A phenylalanine on a helix is the most distinctive residue of this site on ribosome-binding factor A from Methylobacterium nodulans. The site also takes in largely uncharged loops and a helix bearing both acidic and basic side chains. The binder is a 119-residue nanobody, numbered sequentially rather than by an antibody scheme. All structures here are computed, as is every judgment that a change strengthens, weakens or preserves binding.

Target: MRKPTESAGPTQRQQRVAELVRHAIAEVLSRGDLQDPVLSRHVITVPEVRMSPDLKLATAYVMPLGGEDEQPVIEALERNRKVLRQEVARRVNLKFAPDLRFRRDETFDEAARIDRLLRSDKVQRDLGPDRDSGE

Starting nanobody: EVQLVESGGGVVQPGGSLRLSCAASGSTIGSANVYWYRQAAGIERELIATISRDGITEYVDSVKGRFTISRDNSENTMYLQMNSLRAEDTGLYYCAARIREDGRFRTYWGQGTLVTVSS

Co-folded model of the target and the binder:
């Protein structure tokens, strides 16, 4: 009997390419190589990139520092997608550059929202305040 | 079980300095992205500083030039050096980390350490 497909985890090649793409995007944003006033006014970090299995699409998860104007930052990244793709291709020396898609990273915001709810006056009865430090 | 524990908070005069520590246990932080958040009373947590696993640092403008994030992999500890402190820096400071475990990234938070800058 063959093992079921491991659809939940990326391959080692997907992970290596994702990390190269992540580093390239983070480097471009850090240097301010783009001429976009929204991107120039925000400090943006890129915690994760996920590659599609065929390596043709890279989803970059981004976090603007300061927690404001996140939707305009995503829109600015999307309108600069072509330039970002070109810079990625140049830095990672791939025969083809993957398409780029940008998403807001919500992982830390969700934990902070839950923490706020647990400490608010509206905490439901019987909810324990005990949470592990993990998610 | 991964845990992050902040320390180093306290009461300090304006213009003073503090060094916050974030000690990790249960995993190594050598390949982690590390984050410092600040929460003033009545405000949501604000991401103020980050150091990527590549060593790239970023700061929000209000702390740039005054705060320095760093990592000591031999001590499995992250730091936030805070200089030229101001009253508006008062708040709870949390470290957070995104750590790779079994090919996946998982997110961890510390409990927070209080910094009070009294004028």
């Amino acid at each position: 009997m063959r093992k079921p497909t491991e659809s939940a985890g990326p391959t080692q090649r997907q992970q290596r390419v994702a990390e190269l793409v992540r580093h390239a995007i983070a480097e471009v944003l850090s240097r301010g190589d783009l001429q976009d006033p929204v991107l120039s006014r925000h400090v943006i970090t890129v915690p994760e990139v996920r590659m599609s299995p065929d390596l043709k699409l890279a989803t970059a998860y981004v976090m603007p520092l300061g927690g404001e104007d996140e939707q305009p930052v995503i829109e600015a990244l999307e309108r600069n997608r072509k330039v970002l793709r070109q810079e990625v291709a140049r830095r990672v020396n791939l025969k083809f550059a993957p398409d780029l898609r940008f998403r807001r990273d919500e992982t830390f915001d969700e934990a902070a929202r839950i923490d706020r709810l647990l400490r608010s006056d509206k905490v439901q009865r019987d909810l324990g305040p005990d949470r592990d430090s993990g998610e | 079980e991964v845990q992050l524990v902040e320390s180093g908070g306290g009461v300090v005069q304006p213009g003073g300095s503090l060094r916050l520590s974030c000690a990790a246990s249960g995993s190594t932080i050598g390949s982690a992205n590390v984050y410092w958040y600040r929460q003033a009373a009545g405000i949501e947590r604000e991401l103020i500083a980050t150091i990527s696993r590549d060593g790239i640092t970023e700061y929000v403008d209000s702390v740039k030039g005054r705060f320095t994030i760093s990592r000591d992999n031999s001590e499995n500890t992250m730091y936030l050096q805070m200089n030229s402190l101001r009253a508006e820096d008062t708040g709870l400071y949390y470290c957070a980390a995104r750590i790779r475990e079994d090919g996946r990234f998982r997110t961890y938070w510390g409990q927070g350490t209080l910094v009070t800058v009294s004028s």

Each variant is built on the best design so far, called the reference, and compared with it. Substitutions are always in the binder.

The R104→V variant is predicted to keep about the affinity of the reference. Neither arginine nor valine makes a lasting contact from this CDR3 position, which may be why the charge is dispensable. A few contacts shift elsewhere, and the starting design remains the reference.

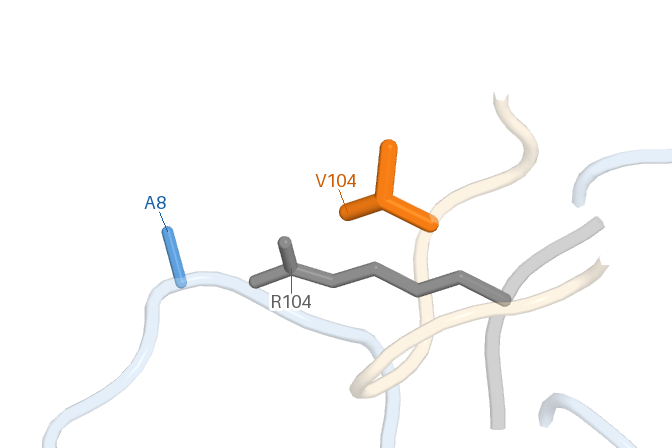
R104→V with target A8, showing the old side chain in gray, the new one in orange and the target in blue. Throughout, dashed lines are the polar contacts of just the one model drawn; the text goes by what most predictions agree on, which may be fewer bonds.

As a variant of the reference, T50→Q/A97→D is a weaker predicted binder. In the reference, T50 in CDR2 rests against target T45, and A97 in CDR3 grazes target F108. The variant cannot be placed reliably on the target, so its contacts are unknown. A longer side chain at 50 or a charge near the phenylalanine could be responsible, and neither is kept.

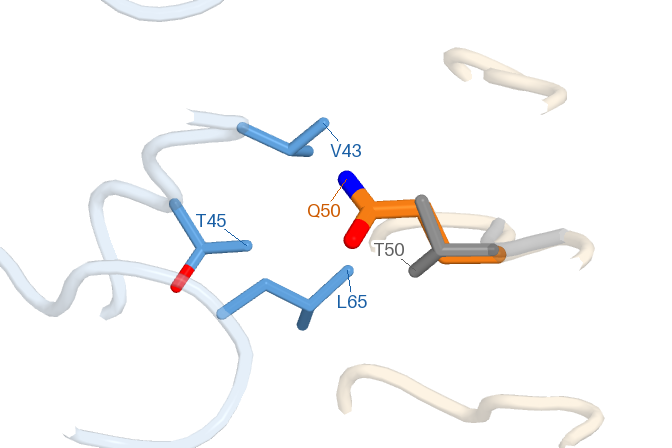
T50→Q with target V43, T45 and L65, the old binder laid onto the new pose.

For I56→V/G103→Y, the computed verdict is probably unfavorable. I56 in CDR2 only brushes target H23 and S30, as G103 in CDR3 does target P10 and Q15. These light contacts explain little, and the variant's binding geometry is uncertain. The reference stands.

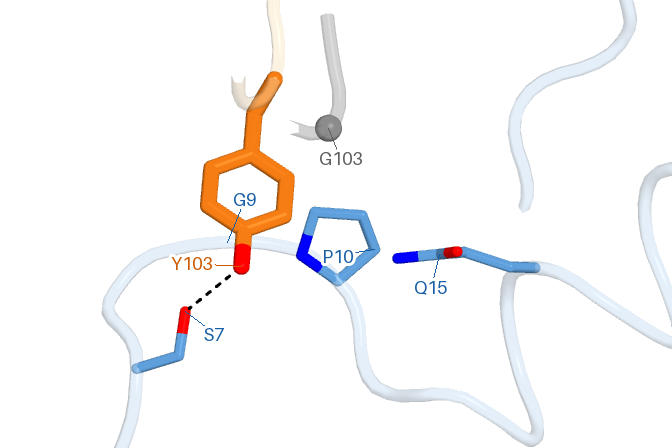
G103→Y with target S7, G9, P10 and Q15, the old binder laid onto the new pose.

In the model, Y35→I renders the binder less sticky toward the target. The CDR1 tyrosine lies against target M63 and F108, while the isoleucine variant finds no dependable placement and is dropped. A flat aromatic ring plausibly fits between methionine and phenylalanine in a way that a shorter, branched side chain cannot.

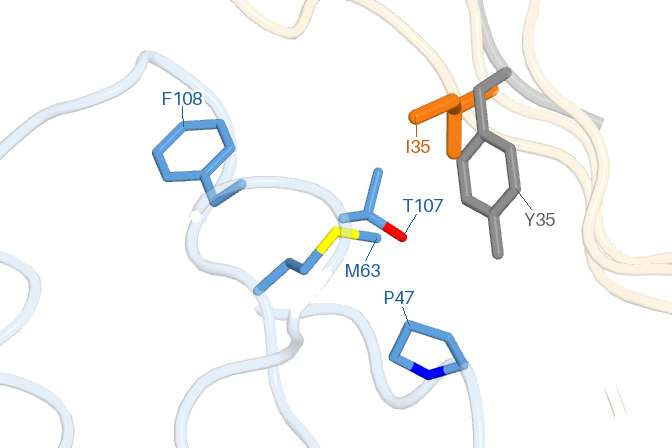
Y35→I with target P47, M63, T107 and F108.

Y35→F/R53→V/F105→I impairs predicted binding. Besides altering the ring next to target M63 and F108, it removes R53 in CDR2, which forms a salt bridge with target E19 and a hydrogen bond to the backbone of target P47. It also replaces F105 in CDR3, which leans on target E48. The new complex is too uncertain to read and the loss cannot be assigned to one substitution, so the reference is unchanged.

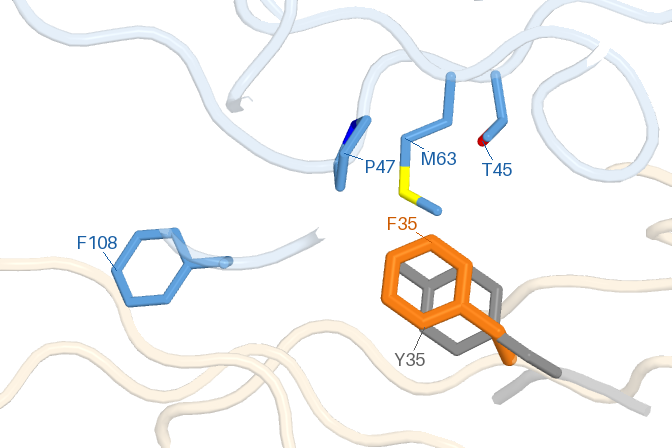
Y35→F with target T45, P47, M63 and F108.

The R98→Y variant is expected to lose affinity. R98 in CDR3 lies against target P47 and forms salt bridges with target E48 and D105. Tyrosine has no positive charge to offer these acids, a likely reason why the variant has no well-defined binding mode. Arginine stays.

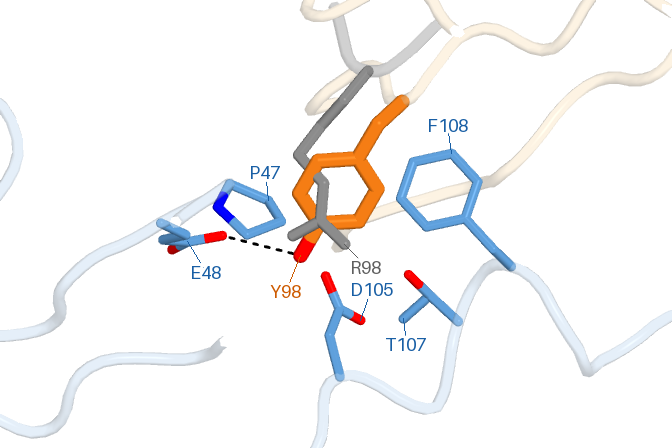
R98→Y with target P47, E48 and D105.

Set against the reference, R53→P/T107→Y is modelled as a weaker binder. Proline cannot reproduce the arginine's salt bridge to target E19 and restricts the CDR2 backbone. Tyrosine adds bulk in CDR3 where binder T107 already meets target F108. Either could do harm, but the variant's placement is unreliable, and both are set aside.

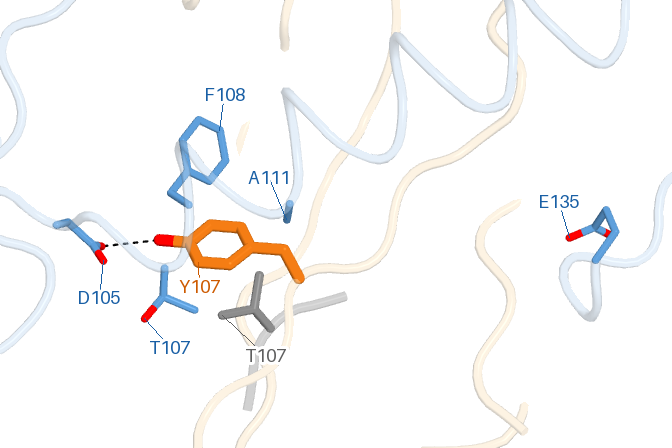
Binder T107→Y with target D105, T107, F108 and A111.

Looking at G103→M, the predicted verdict is unfavorable. The glycine only skims target P10 and Q15, and the methionine's contacts cannot be established. Since the earlier variant with tyrosine here probably suffers too, the loop may need glycine's flexibility or small size. G103 is retained.

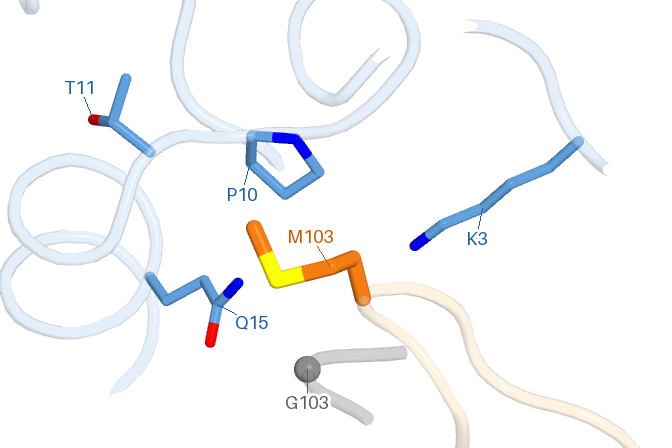
G103→M with target K3, P10, T11 and Q15.

I56→S/R100→K makes the binder stickier in the prediction. Serine gives up the isoleucine's glancing contacts with target H23 and S30. In CDR3, where R100 only grazes target E19, lysine donates a hydrogen bond to target Q15. Some packing is lost elsewhere, including that of binder Y35 on target F108. The new bond may help, as may a polar residue at the edge of the interface, but their effects are not separated. Both substitutions enter the reference.

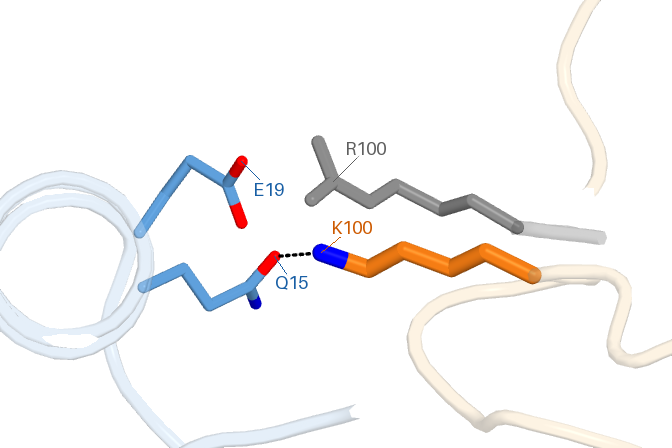
R100→K with target Q15 and E19.

E58→Q improves computed binding. In the reference, this CDR2 glutamate sits against target V43 and L65. Glutamine packs against target V43 and T45, and forms hydrogen bonds with T45 and the backbone of target I44. The two side chains are nearly the same size, but the amide is neutral and can donate hydrogen bonds, which appears to suit this uncharged loop. Q58 is carried forward.

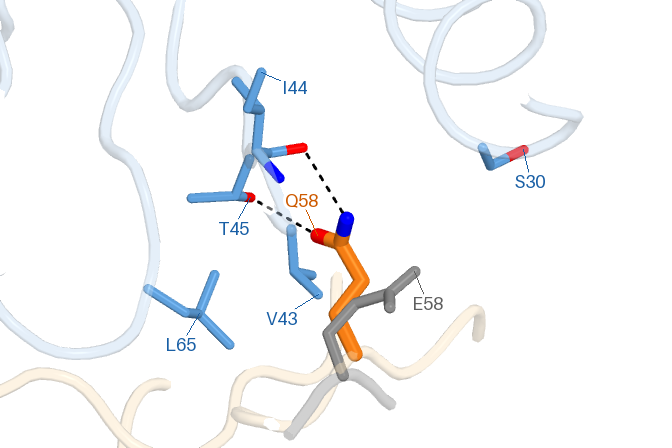
E58→Q with target V43, I44, T45 and L65.

The Y35→V/Y59→V/R98→I variant is predicted to lose a great deal of affinity. It removes the ring on target M63, a CDR2 tyrosine lightly touching target V43 and L65, and the arginine that pairs with target E48 and D105 and hydrogen-bonds to target T107. No trustworthy complex emerges, and the variant is discarded. The result agrees with the earlier single substitutions at 35 and 98, while the share of position 59 is unknown.

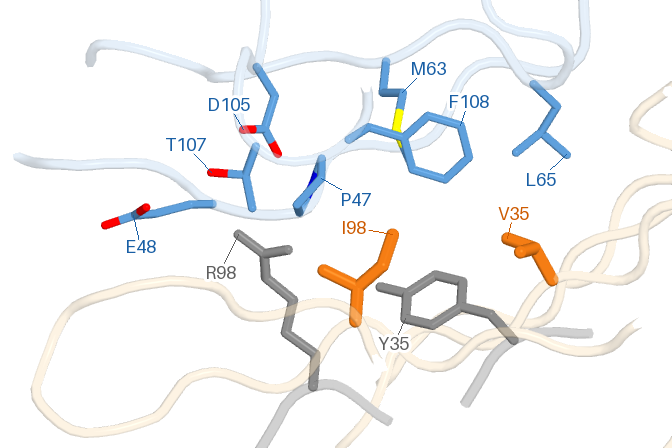
R98→I and Y35→V with target P47, E48, M63, D105 and F108.

As a variant of the reference, Y35→F/R53→H/T107→G is a far stronger predicted binder. F35 packs against both target M63 and F108, where the reference tyrosine engages only M63. R53 has a salt bridge to target E19 but also holds its positive charge close to target R22, whereas histidine packs against and hydrogen-bonds to both. G107 gives up the threonine's hydrogen bond to target T107 and only brushes target F108. Elsewhere, binder N33, E46 and R98 gain packing on target P47, G67 and E48 respectively, and binder K100 loses its bond to target Q15.

A mostly neutral histidine may relieve charge repulsion, and phenylalanine may settle better into the hydrophobic patch without the hydroxyl. No substitution can take the credit alone, however, and Y35→F also appears in an earlier losing combination. All three pass into the reference.

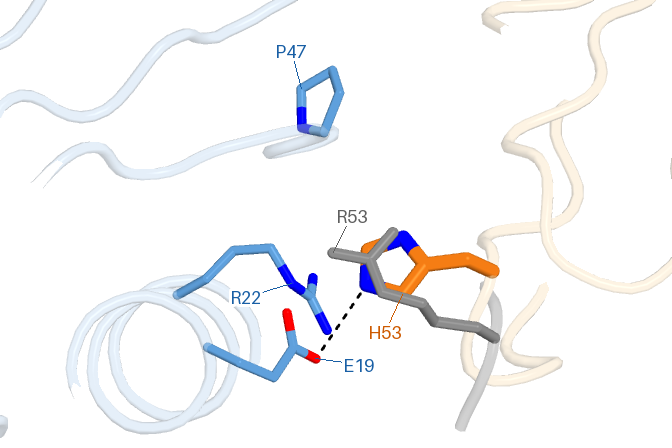
R53→H with target E19, R22 and P47.

For S52→Q/H53→R/K100→R, the computed verdict is neutral. In CDR2, glutamine trades the serine's faint contact with target R22 for a hydrogen bond to target T45. Arginine at 53 recovers the salt bridge to target E19 and the bond to the target P47 backbone, along with the like charge beside R22. R100 skims target Q15 and E48, where lysine has no stable partner. Gains and losses may cancel, which cautions against crediting histidine alone for the previous result. The reference is kept.

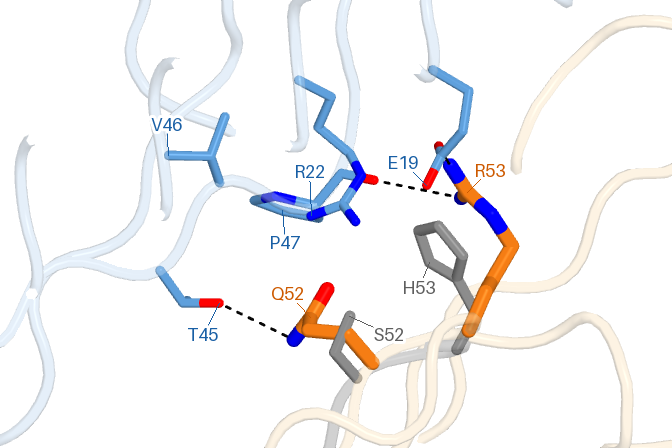
H53→R and S52→Q with target E19, R22, T45 and P47.

T50→M/H53→N/A96→V renders the modelled binder far less sticky. Methionine still meets target T45, and valine in CDR3 still meets target F108, but asparagine hardly reaches target E19 and R22, losing the histidine's hydrogen bonds and packing. Binder Q58 also loses its bond to the target I44 backbone, and binder N33 and E46 lose their packing on target P47 and G67. The shorter residue at 53, extra bulk at 50 and 96, or both could explain the decline. None is adopted.

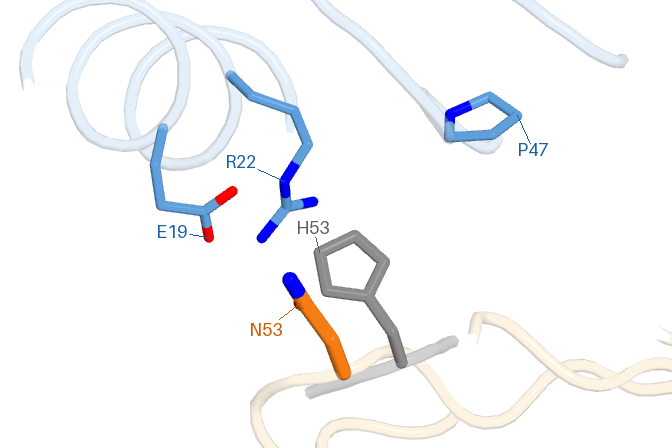
H53→N with target E19, R22 and P47.

The best design overall is Y35→F/R53→H/I56→S/E58→Q/R100→K/T107→G. It is predicted to bind far better than the start, with a confidently modelled interface.

Final nanobody: EVQLVESGGGVVQPGGSLRLSCAASGSTIGSANVFWYRQAAGIERELIATISHDGSTQYVDSVKGRFTISRDNSENTMYLQMNSLRAEDTGLYYCAARIKEDGRFRGYWGQGTLVTVSS

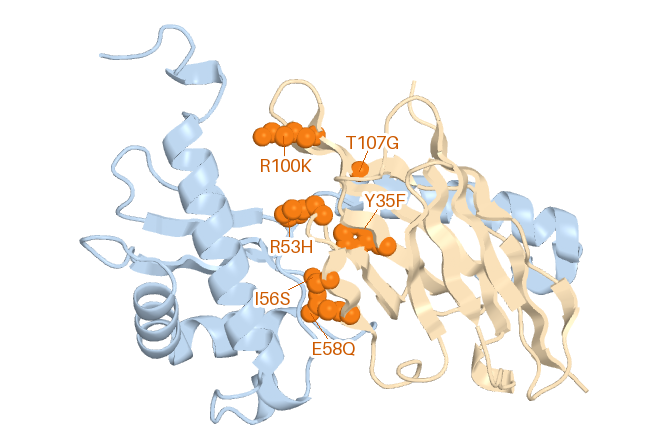
The whole final complex, with the target in pale blue, the binder in pale orange and the side chains that differ from the start as orange spheres.

Against this target, the predictions favor an aromatic ring at binder position 35 to meet target M63 and F108, with binder A96 and W109 also covering F108. They favor arginine at 98 for target E48 and D105, and neutral glutamine at 58 for the target loop from V43 to T45. Each of these three choices has support from a single substitution. Evidence from combinations suggests that position 53 needs a polar side chain able to reach target E19: histidine also bonds to target R22, while arginine can serve in a suitable context. In the final model, binder D54 pairs with target R22, and framework L47 lies against target M63 and L65.

The predictions disfavor branched aliphatic residues at 35, loss of the positive charge at 98 and bulky replacements for G103. More tentatively, since these occur only in combinations, they also argue against side chains larger than threonine at 50 and against valine, proline or asparagine at 53.